An exposed phenylalanine, on a helix near the end of the chain, is the most distinctive residue at this site on an arthropod large ribosomal subunit protein uL6. The starting binder is a 64-residue miniprotein.

Target sequence: MKQIVTNQTVKIPEGLTVTVKSRLVTVKGPRGILKRSFKHLALDIRMVSPRLLKVEKWFGTKKELAAVRTVCSHIENMLKGVTKGYQYKMRAVYAHFPINCVITENNTVIEIRNFLGEKYIRRVKMAPGVTVTNSAKQKDELIIEGNSLEDVSRSAALIQQSTTVKNKDIRKFLDGLYVSEKTTVVQDDE

Starting binder sequence: PTLEEIFDFFLEQLEEPYPEIEILDEGMIYLNGEEVGYAIFRYKGKKYLLFFFESGRIYPKELQ

This is the structural model for those sequences.
């Protein structure tokens, strides 16, 4: 059963600029600019005012109406990204061989060494705009930062997947790098 | 985050690459004055005890 119309709005905080052209959403804020296309979705995205964005679908199926909520969530994530940024922390987990992480290429490449005692060096490149560093406060912890939630999340996932173990030995297949915290780069006074 | 939250997230992340793992019990205990995560799980017909330390070090041991 199709519904006549479903819509949802996103409020734009003061200090941020959002423009929409043909379902290409551009968000500008203190940390930079993010662009994302929603042209793969048959829905309307428009600015009602400089402070209010609306996503709307007429005569939609349940799946199409769920897309309205999803698009709004993605746009809200973009607003947060250009304001506060995204930060994932990852922890090394190992039974016997400590994992050695070397950061190169201006914080855009991580080399994963001594994984399971292997001499093979795993290299993972961060998505554009994403950086990786070793934590100053916590040993065996990585900090992955960027403005795009999707790019930060994907970069962390690639790091975790780089230590995929094919052996079924329990002492080996649990070792790896795992996400331990999802937070923001800019944190308000707490 | 707390060690318990880190441990829970670690266990959750194992489910996707290793769907054969069946968690039978999990929780937090004190071992020699240190808070430690533990799990009892079944994998390919065998039971295992896993300790998870704040440092990220683990200690897996077969129970059977």
């Amino acid at each position: 059963m199709k519904q006549i119309v479903t819509n949802q709005t996103v409020k734009i905080p003061e200090g941020l600029t959002v423009t929409v052209k043909s379902r290409l959403v551009t968000v500008k804020g203190p940390r930079g600019i993010l662009k994302r296309s929603f042209k793969h979705l048959a829905l309307d995205i428009r600015m009602v005012s400089p402070r209010l964005l609306k996503v709307e679908k007429w005569f939609g199926t349940k799946k199409e109406l769920a897309a309205v909520r999803t698009v709004c969530s993605h746009i809200e994530n973009m607003l947060k990204g250009v304001t506060k940024g995204y930060q994932y922390k990852m922890r090394a987990v190992y039974a016997h061989f400590p994992i050695n992480c070397v950061i190169t290429e201006n914080n855009t490449v991580i080399e994963i060494r001594n994984f399971l005692g292997e001499k093979y060096i795993r290299r993972v490149k961060m998505a554009p705009g994403v950086t990786v560093t070793n934590s100053a406060k916590q040993k065996d912890e990585l900090i992955i930062e960027g403005n795009s939630l999707e790019d930060v999340s994907r970069s962390a996932a690639l790091i975790q997947q780089s230590t995929t173990v094919k052996n079924k030995d329990i002492r080996k297949f649990l070792d790896g790098l795992y996400v331990s915290e999802k937070t923001t780069v800019v944190q308000d006074d707490e | 985050p707390t060690l318990e939250e880190i441990f829970d997230f670690f266990l959750e992340q194992l489910e996707e690459p290793y769907p054969e793992i069946e968690i039978l019990d999990e929780g937090m205990i004190y071992l020699n004055g240190e808070e430690v995560g533990y799990a009892i799980f079944r994998y390919k017909g065998k039971k295992y005890l896993l300790f998870f330390f704040e440092s990220g070090r683990i200690y897996p041991k077969e129970l059977q």

That phenylalanine is the target's F173. The binder's first helix lies along target Y178 to S180, its fourth strand pairs with the target strand at Y94, and its loop and sheet residues cover I170, F173 and L174. All structures and binding effects here are computed, not measured, and may be mistaken. Mutations are always in the binder, and each variant is compared with the working design, the best so far.

## Variant 1: strand positions 57 and 58

Should R57H and I58W be adopted, the target is predicted to be held more weakly. In the working design, R57 rests against target Y94 and hydrogen-bonds to the A95 backbone, while I58 pairs with the Y94 backbone and nestles among V93, A95 and L174. Tryptophan may be too bulky there, but the variant cannot be placed reliably and neither mutation is isolated. Both are dropped.

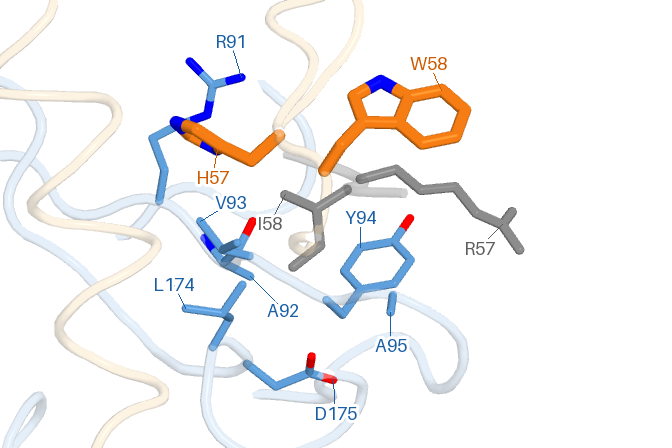
R57H and I58W overlaid on the earlier pose near target V93, Y94, A95 and L174, with old side chains gray, new ones orange and target residues blue. Only one of the repeated predictions is pictured each time, with dashes for its possible hydrogen bonds; a bond that most other predictions lack is treated as absent in the text.

## Variant 2: loop position 18

The binder bearing Y18R is predicted to stick far worse than the working design. Y18 lies against target F173 and hydrogen-bonds to its backbone. No dependable pose emerges to show what arginine does in this sequence, so the contacts leave the loss unexplained. Y18 stays.

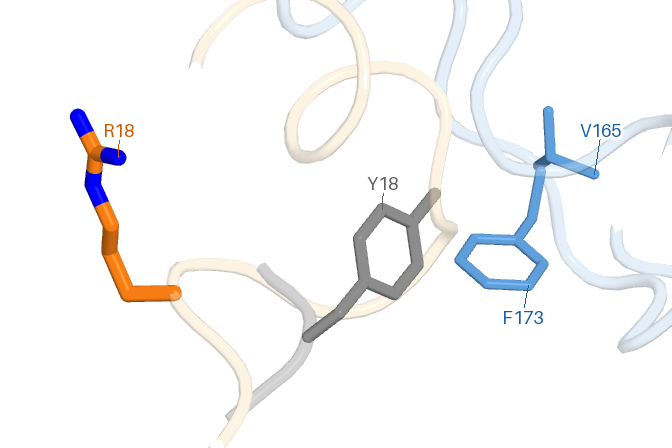
Y18R overlaid on the earlier pose beside target V165 and F173.

## Variant 3: loop positions 18 and 54

Swapping in Y18N and E54P is expected to leave a weaker binder. Asparagine may be too short to cover target F173, and proline restricts the loop where the E54 backbone bonds to target R91. With the binding mode uncertain, either could be responsible, and neither is kept.

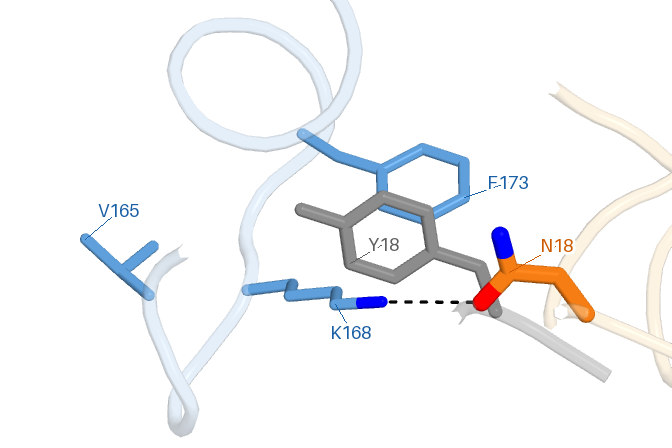
Y18N with target V165, K168 and F173.

## Variant 4: positions 17 and 56

Provided P17Q and G56N are present, the binder's modelled hold tightens. P17, in the first helix, has no steady contact, whereas Q17 hydrogen-bonds to target Q160 and T164. N56 retains glycine's backbone pairing with target Y94, lies against R91 and V93, and bonds to R91 and the A92 backbone.

These amides plausibly offset what is lost, including the bonds from binder Q13 to target V179 and from binder E54 to target R91. Both mutations enter the working design.

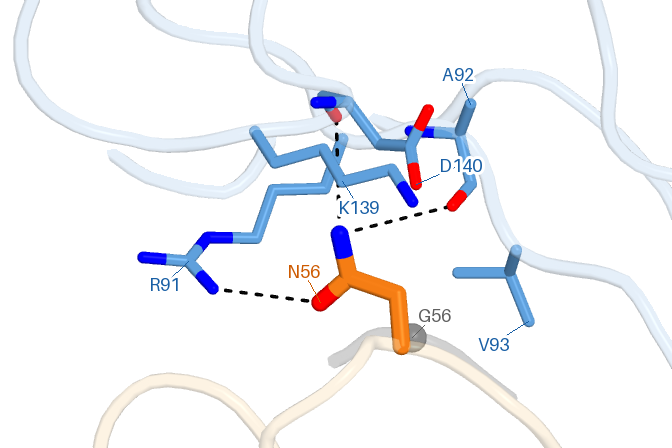
G56N among target R91, A92, V93, K139 and D140.

## Variant 5: positions 10 and 60

With F10Y and P60V, the target is predicted to be held more tightly. Y10 keeps the helix's ring against target V93 and Y178 and adds a hydrogen bond to the L174 backbone. V60, on the fourth strand, touches target R171 as well as L174. Binder Q13 regains its V179 bond, although bonds from binder Y18 to F173 and N56 to A92 lapse. The pair is carried forward with shared credit.

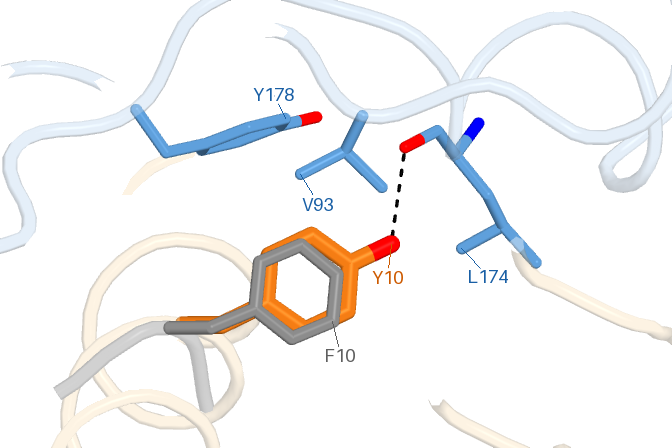
F10Y with target V93, L174 and Y178.

## Variant 6: helix positions 13 and 14

The binder bearing Q13W and L14N is expected to stick far worse, and its placement is unresolved. Q13 lies along target Y178 and bonds to the V179 backbone, while L14 covers L174 and Y178. A bulky ring may disrupt the former arrangement, and a polar amide probably suits the latter, greasy patch poorly. Both are discarded.

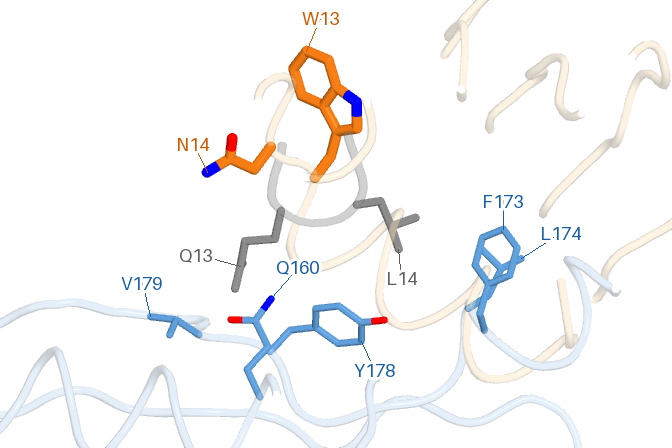
Q13W and L14N overlaid on the earlier pose near target Q160, L174, Y178 and V179.

## Variant 7: positions 18 and 43

Swapping in Y18E and Y43K leaves a much weaker binder in the prediction, with no trustworthy pose. Both tyrosines touch target F173; Y18 also bonds to the V165 backbone, and Y43, on the second strand, covers I170. Replacing both rings with charged groups probably leaves this hydrophobic surface poorly covered. The tyrosines remain.

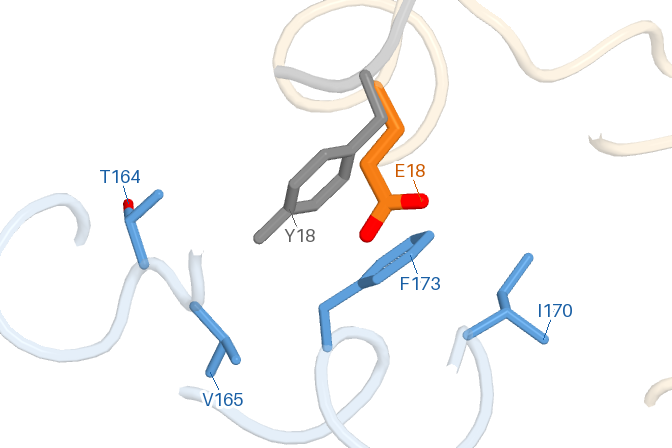
Y18E overlaid on the earlier pose near target T164, V165, I170 and F173.

## Variant 8: positions 9 and 44

Provided F9M and K44R are present, the predicted hold tightens. M9 preserves the helix's contact with target V179 and S180 but gives up K182. Loop residue K44 only grazes target K168, and R44 sits close to that like charge, which would ordinarily be unfavorable. Meanwhile, the bond to target Q160 passes from binder Q17 to Q13. The contacts do not clearly explain the gain, but both mutations are kept.

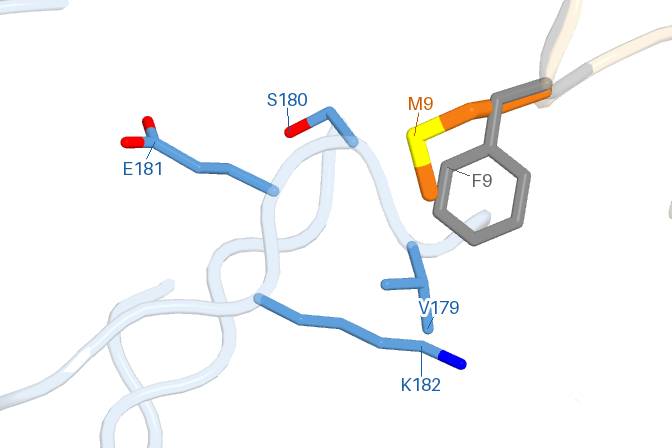
F9M alongside target V179, S180, E181 and K182.

## Variant 9: positions 10 and 18

Should Y10D and Y18A be adopted, the computed grip is far weaker, with no settled binding mode. Aspartate puts a charge where Y10 meets target V93 and Y178, and alanine removes most of the side chain that touches T164 and F173. Either loss of coverage could account for the result, and both mutations are rejected.

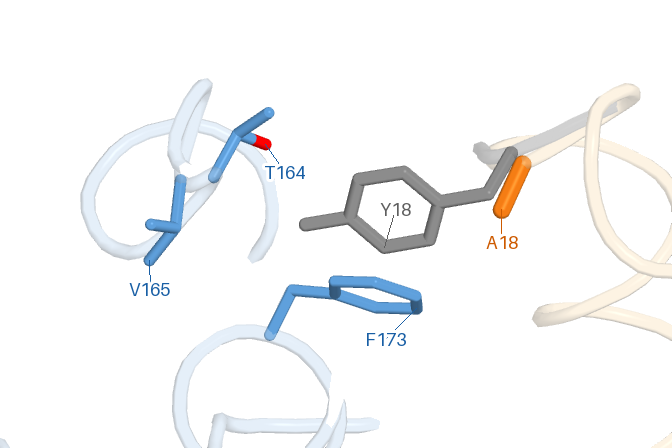
Y18A overlaid on the earlier pose near target T164, V165 and F173.

## Variant 10: helix position 17

The binder bearing Q17F is predicted to stick about as well as the working design. Glutamine and phenylalanine both lean on target Q160, suggesting that this position does not require a polar side chain. Q17 is retained.

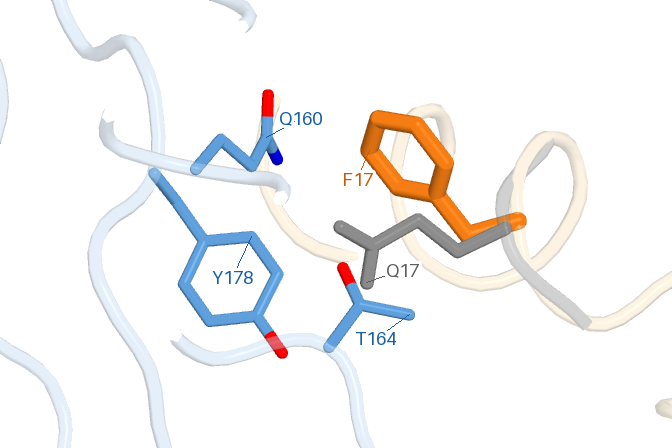
Q17F with target Q160, T164 and Y178.

## Variant 11: positions 10 and 56

Swapping in Y10F and N56G, both reversions, is expected to leave a roughly equal binder. F10 still covers target V93 and Y178 but lacks the bond to L174. G56 keeps the Y94 pairing while losing the side-chain contacts with R91 and V93, and binder E54 recovers its backbone bond to R91. The ring and the strand pairing thus seem more important than the added polar groups. The working design is unchanged.

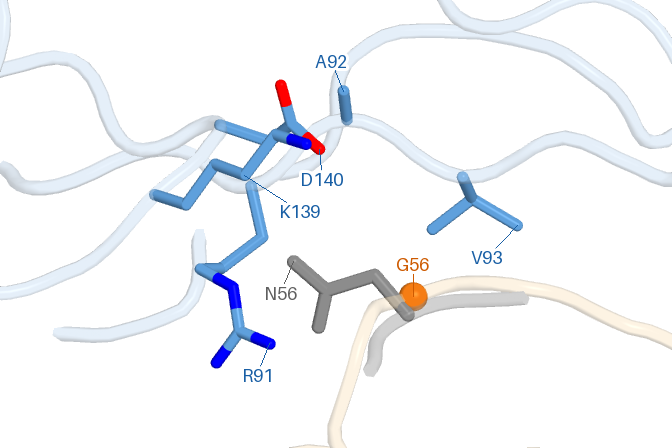
N56G among target R91, A92, V93, K139 and D140.

## Variant 12: positions 6 and 56

With I6Y and N56D, the predicted hold loosens greatly. Helix residue I6 fits between target R91 and S180, where tyrosine may be too large. Aspartate at 56 might pair with R91, but the acidic target D140 is also nearby. No credible pose is available to test these ideas, and neither mutation is kept.

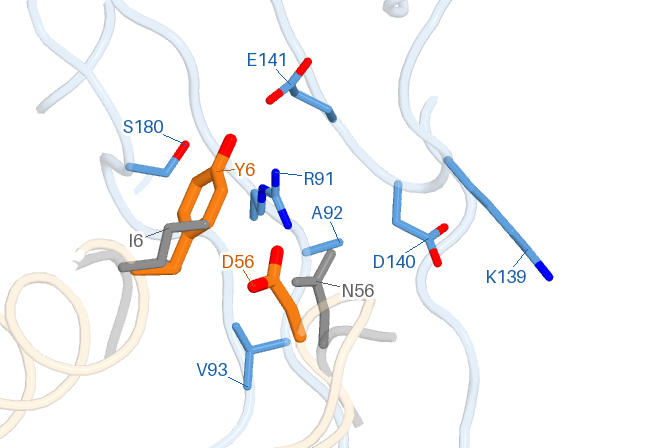
I6Y and N56D overlaid on the earlier pose near target R91, V93, D140 and S180.

## Variant 13: strand positions 43 and 57

Should Y43G and R57L be adopted, the target is expected to be held far more weakly, in an undetermined orientation. Glycine removes the ring over target I170 and F173 and may destabilize the binder's sheet. Leucine lacks the polar tip of R57, the residue that bonds to the target A95 backbone. The effects cannot be separated, and both mutations are dropped.

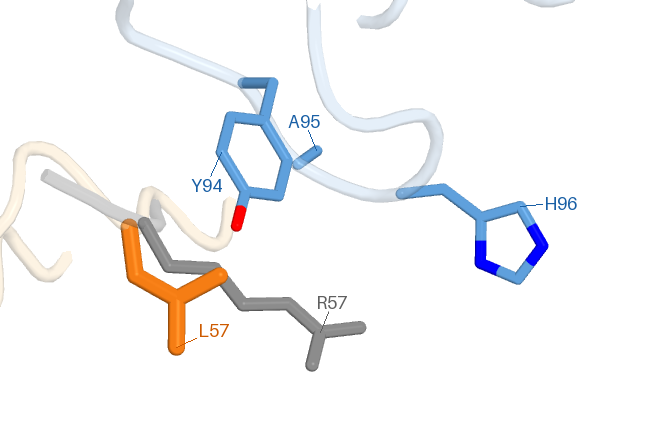
R57L overlaid on the earlier pose beside target Y94, A95 and H96.

## Variant 14: loop position 18

The binder bearing Y18R is predicted to stick better than the working design. Y18 touches target T164 and F173; R18 keeps the F173 contact and hydrogen-bonds to the backbones of V165 and N167. Arginine's long stem can lie on a ring while its tip donates bonds to a loop, which plausibly explains the gain.

The same mutation fares far worse in variant 2, so its value evidently depends on the intervening changes. Neighboring P17Q is a candidate, but is not tested separately. R18 is adopted.

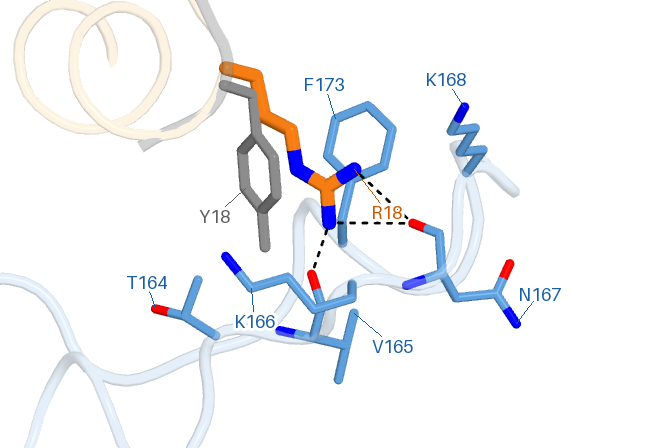
Y18R with target T164, V165, N167 and F173.

## Variant 15: positions 14 and 64

Swapping in L14V and Q64N leaves predicted binding about the same. Valine preserves leucine's contacts with target L174 and Y178, so a smaller hydrophobic side chain appears sufficient. The terminal residue 64 has no lasting contact in either form. Neither mutation is carried forward.

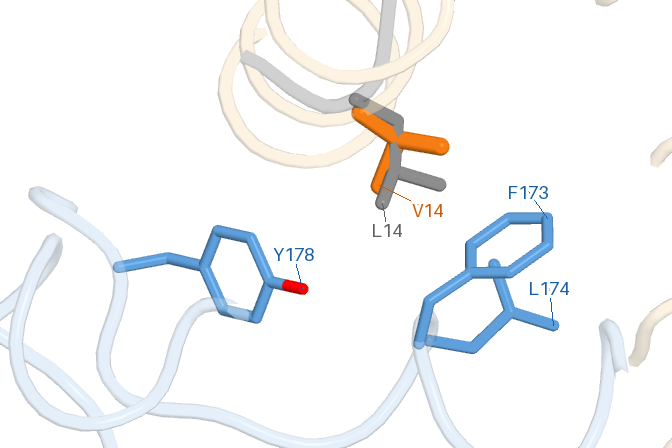
L14V beside target F173, L174 and Y178.

## Variant 16: positions 13 and 18

Provided Q13H and R18K are present, the modelled hold loosens sharply. H13 still bonds to target Q160 and touches Y178, but loses V179. K18 stays on target F173 and bonds to the backbones of K166 and N167 rather than V165 and N167. Binder I6, M9 and L14 also lose contacts with target S180, V179 and Y178, respectively. This suggests a less well seated helix, though neither mutation can be singled out. Both are rejected.

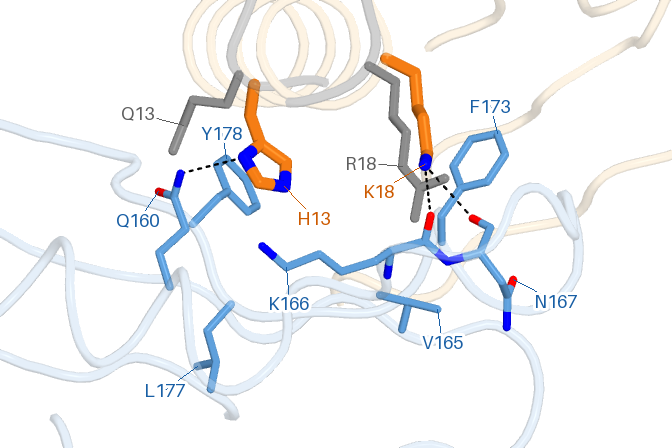
Q13H and R18K with target Q160, V165, K166, N167, F173 and Y178.

## The resulting design

Variant 14 is the best overall, carrying F9M, F10Y, P17Q, Y18R, K44R, G56N and P60V. It is predicted to bind far better than the starting design, and its interface is modelled with confidence.

Final binder sequence: PTLEEIFDMYLEQLEEQRPEIEILDEGMIYLNGEEVGYAIFRYRGKKYLLFFFESNRIYVKELQ

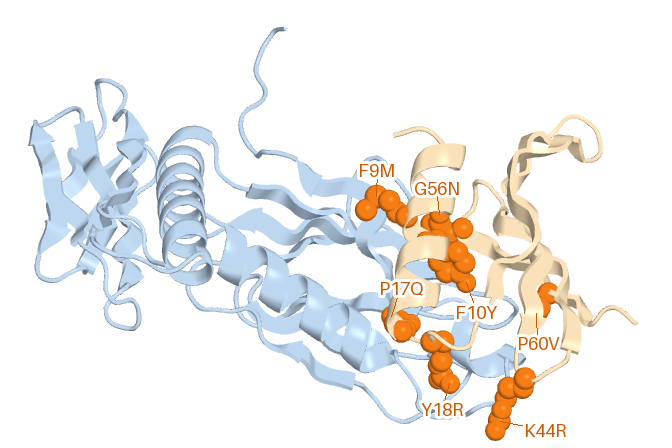
The whole final complex, with the target pale blue, the binder pale orange and side chains that differ from the start as orange spheres.

## What the predictions favor

The predictions favor hydrophobic cover for target V93, I170, F173, L174 and Y178. In the binder, this means an aromatic ring at 10, leucine or valine at 14, tyrosine at 43 and isoleucine at 58, supported by I21, F41, Y48 and F52.

Around this core, they favor hydrogen bonds to the target backbone: Q13 to V179, strand residues 56 and 58 to Y94, R57 to A95, and R18 to V165 and N167. Arginine at 18 is favored only in the later sequence. Position 17 accepts glutamine or phenylalanine, and 56 accepts asparagine or, alongside F10, glycine.

The changes to avoid are extra bulk at 6, 13 or 58, short or acidic side chains at 18, and charged, small polar or absent side chains at 10, 14 or 43. Replacing Q13 or R57, introducing aspartate at 56, or exchanging R18 for lysine also accompanies weaker predicted binding. These cautions come from paired mutations, so each is provisional.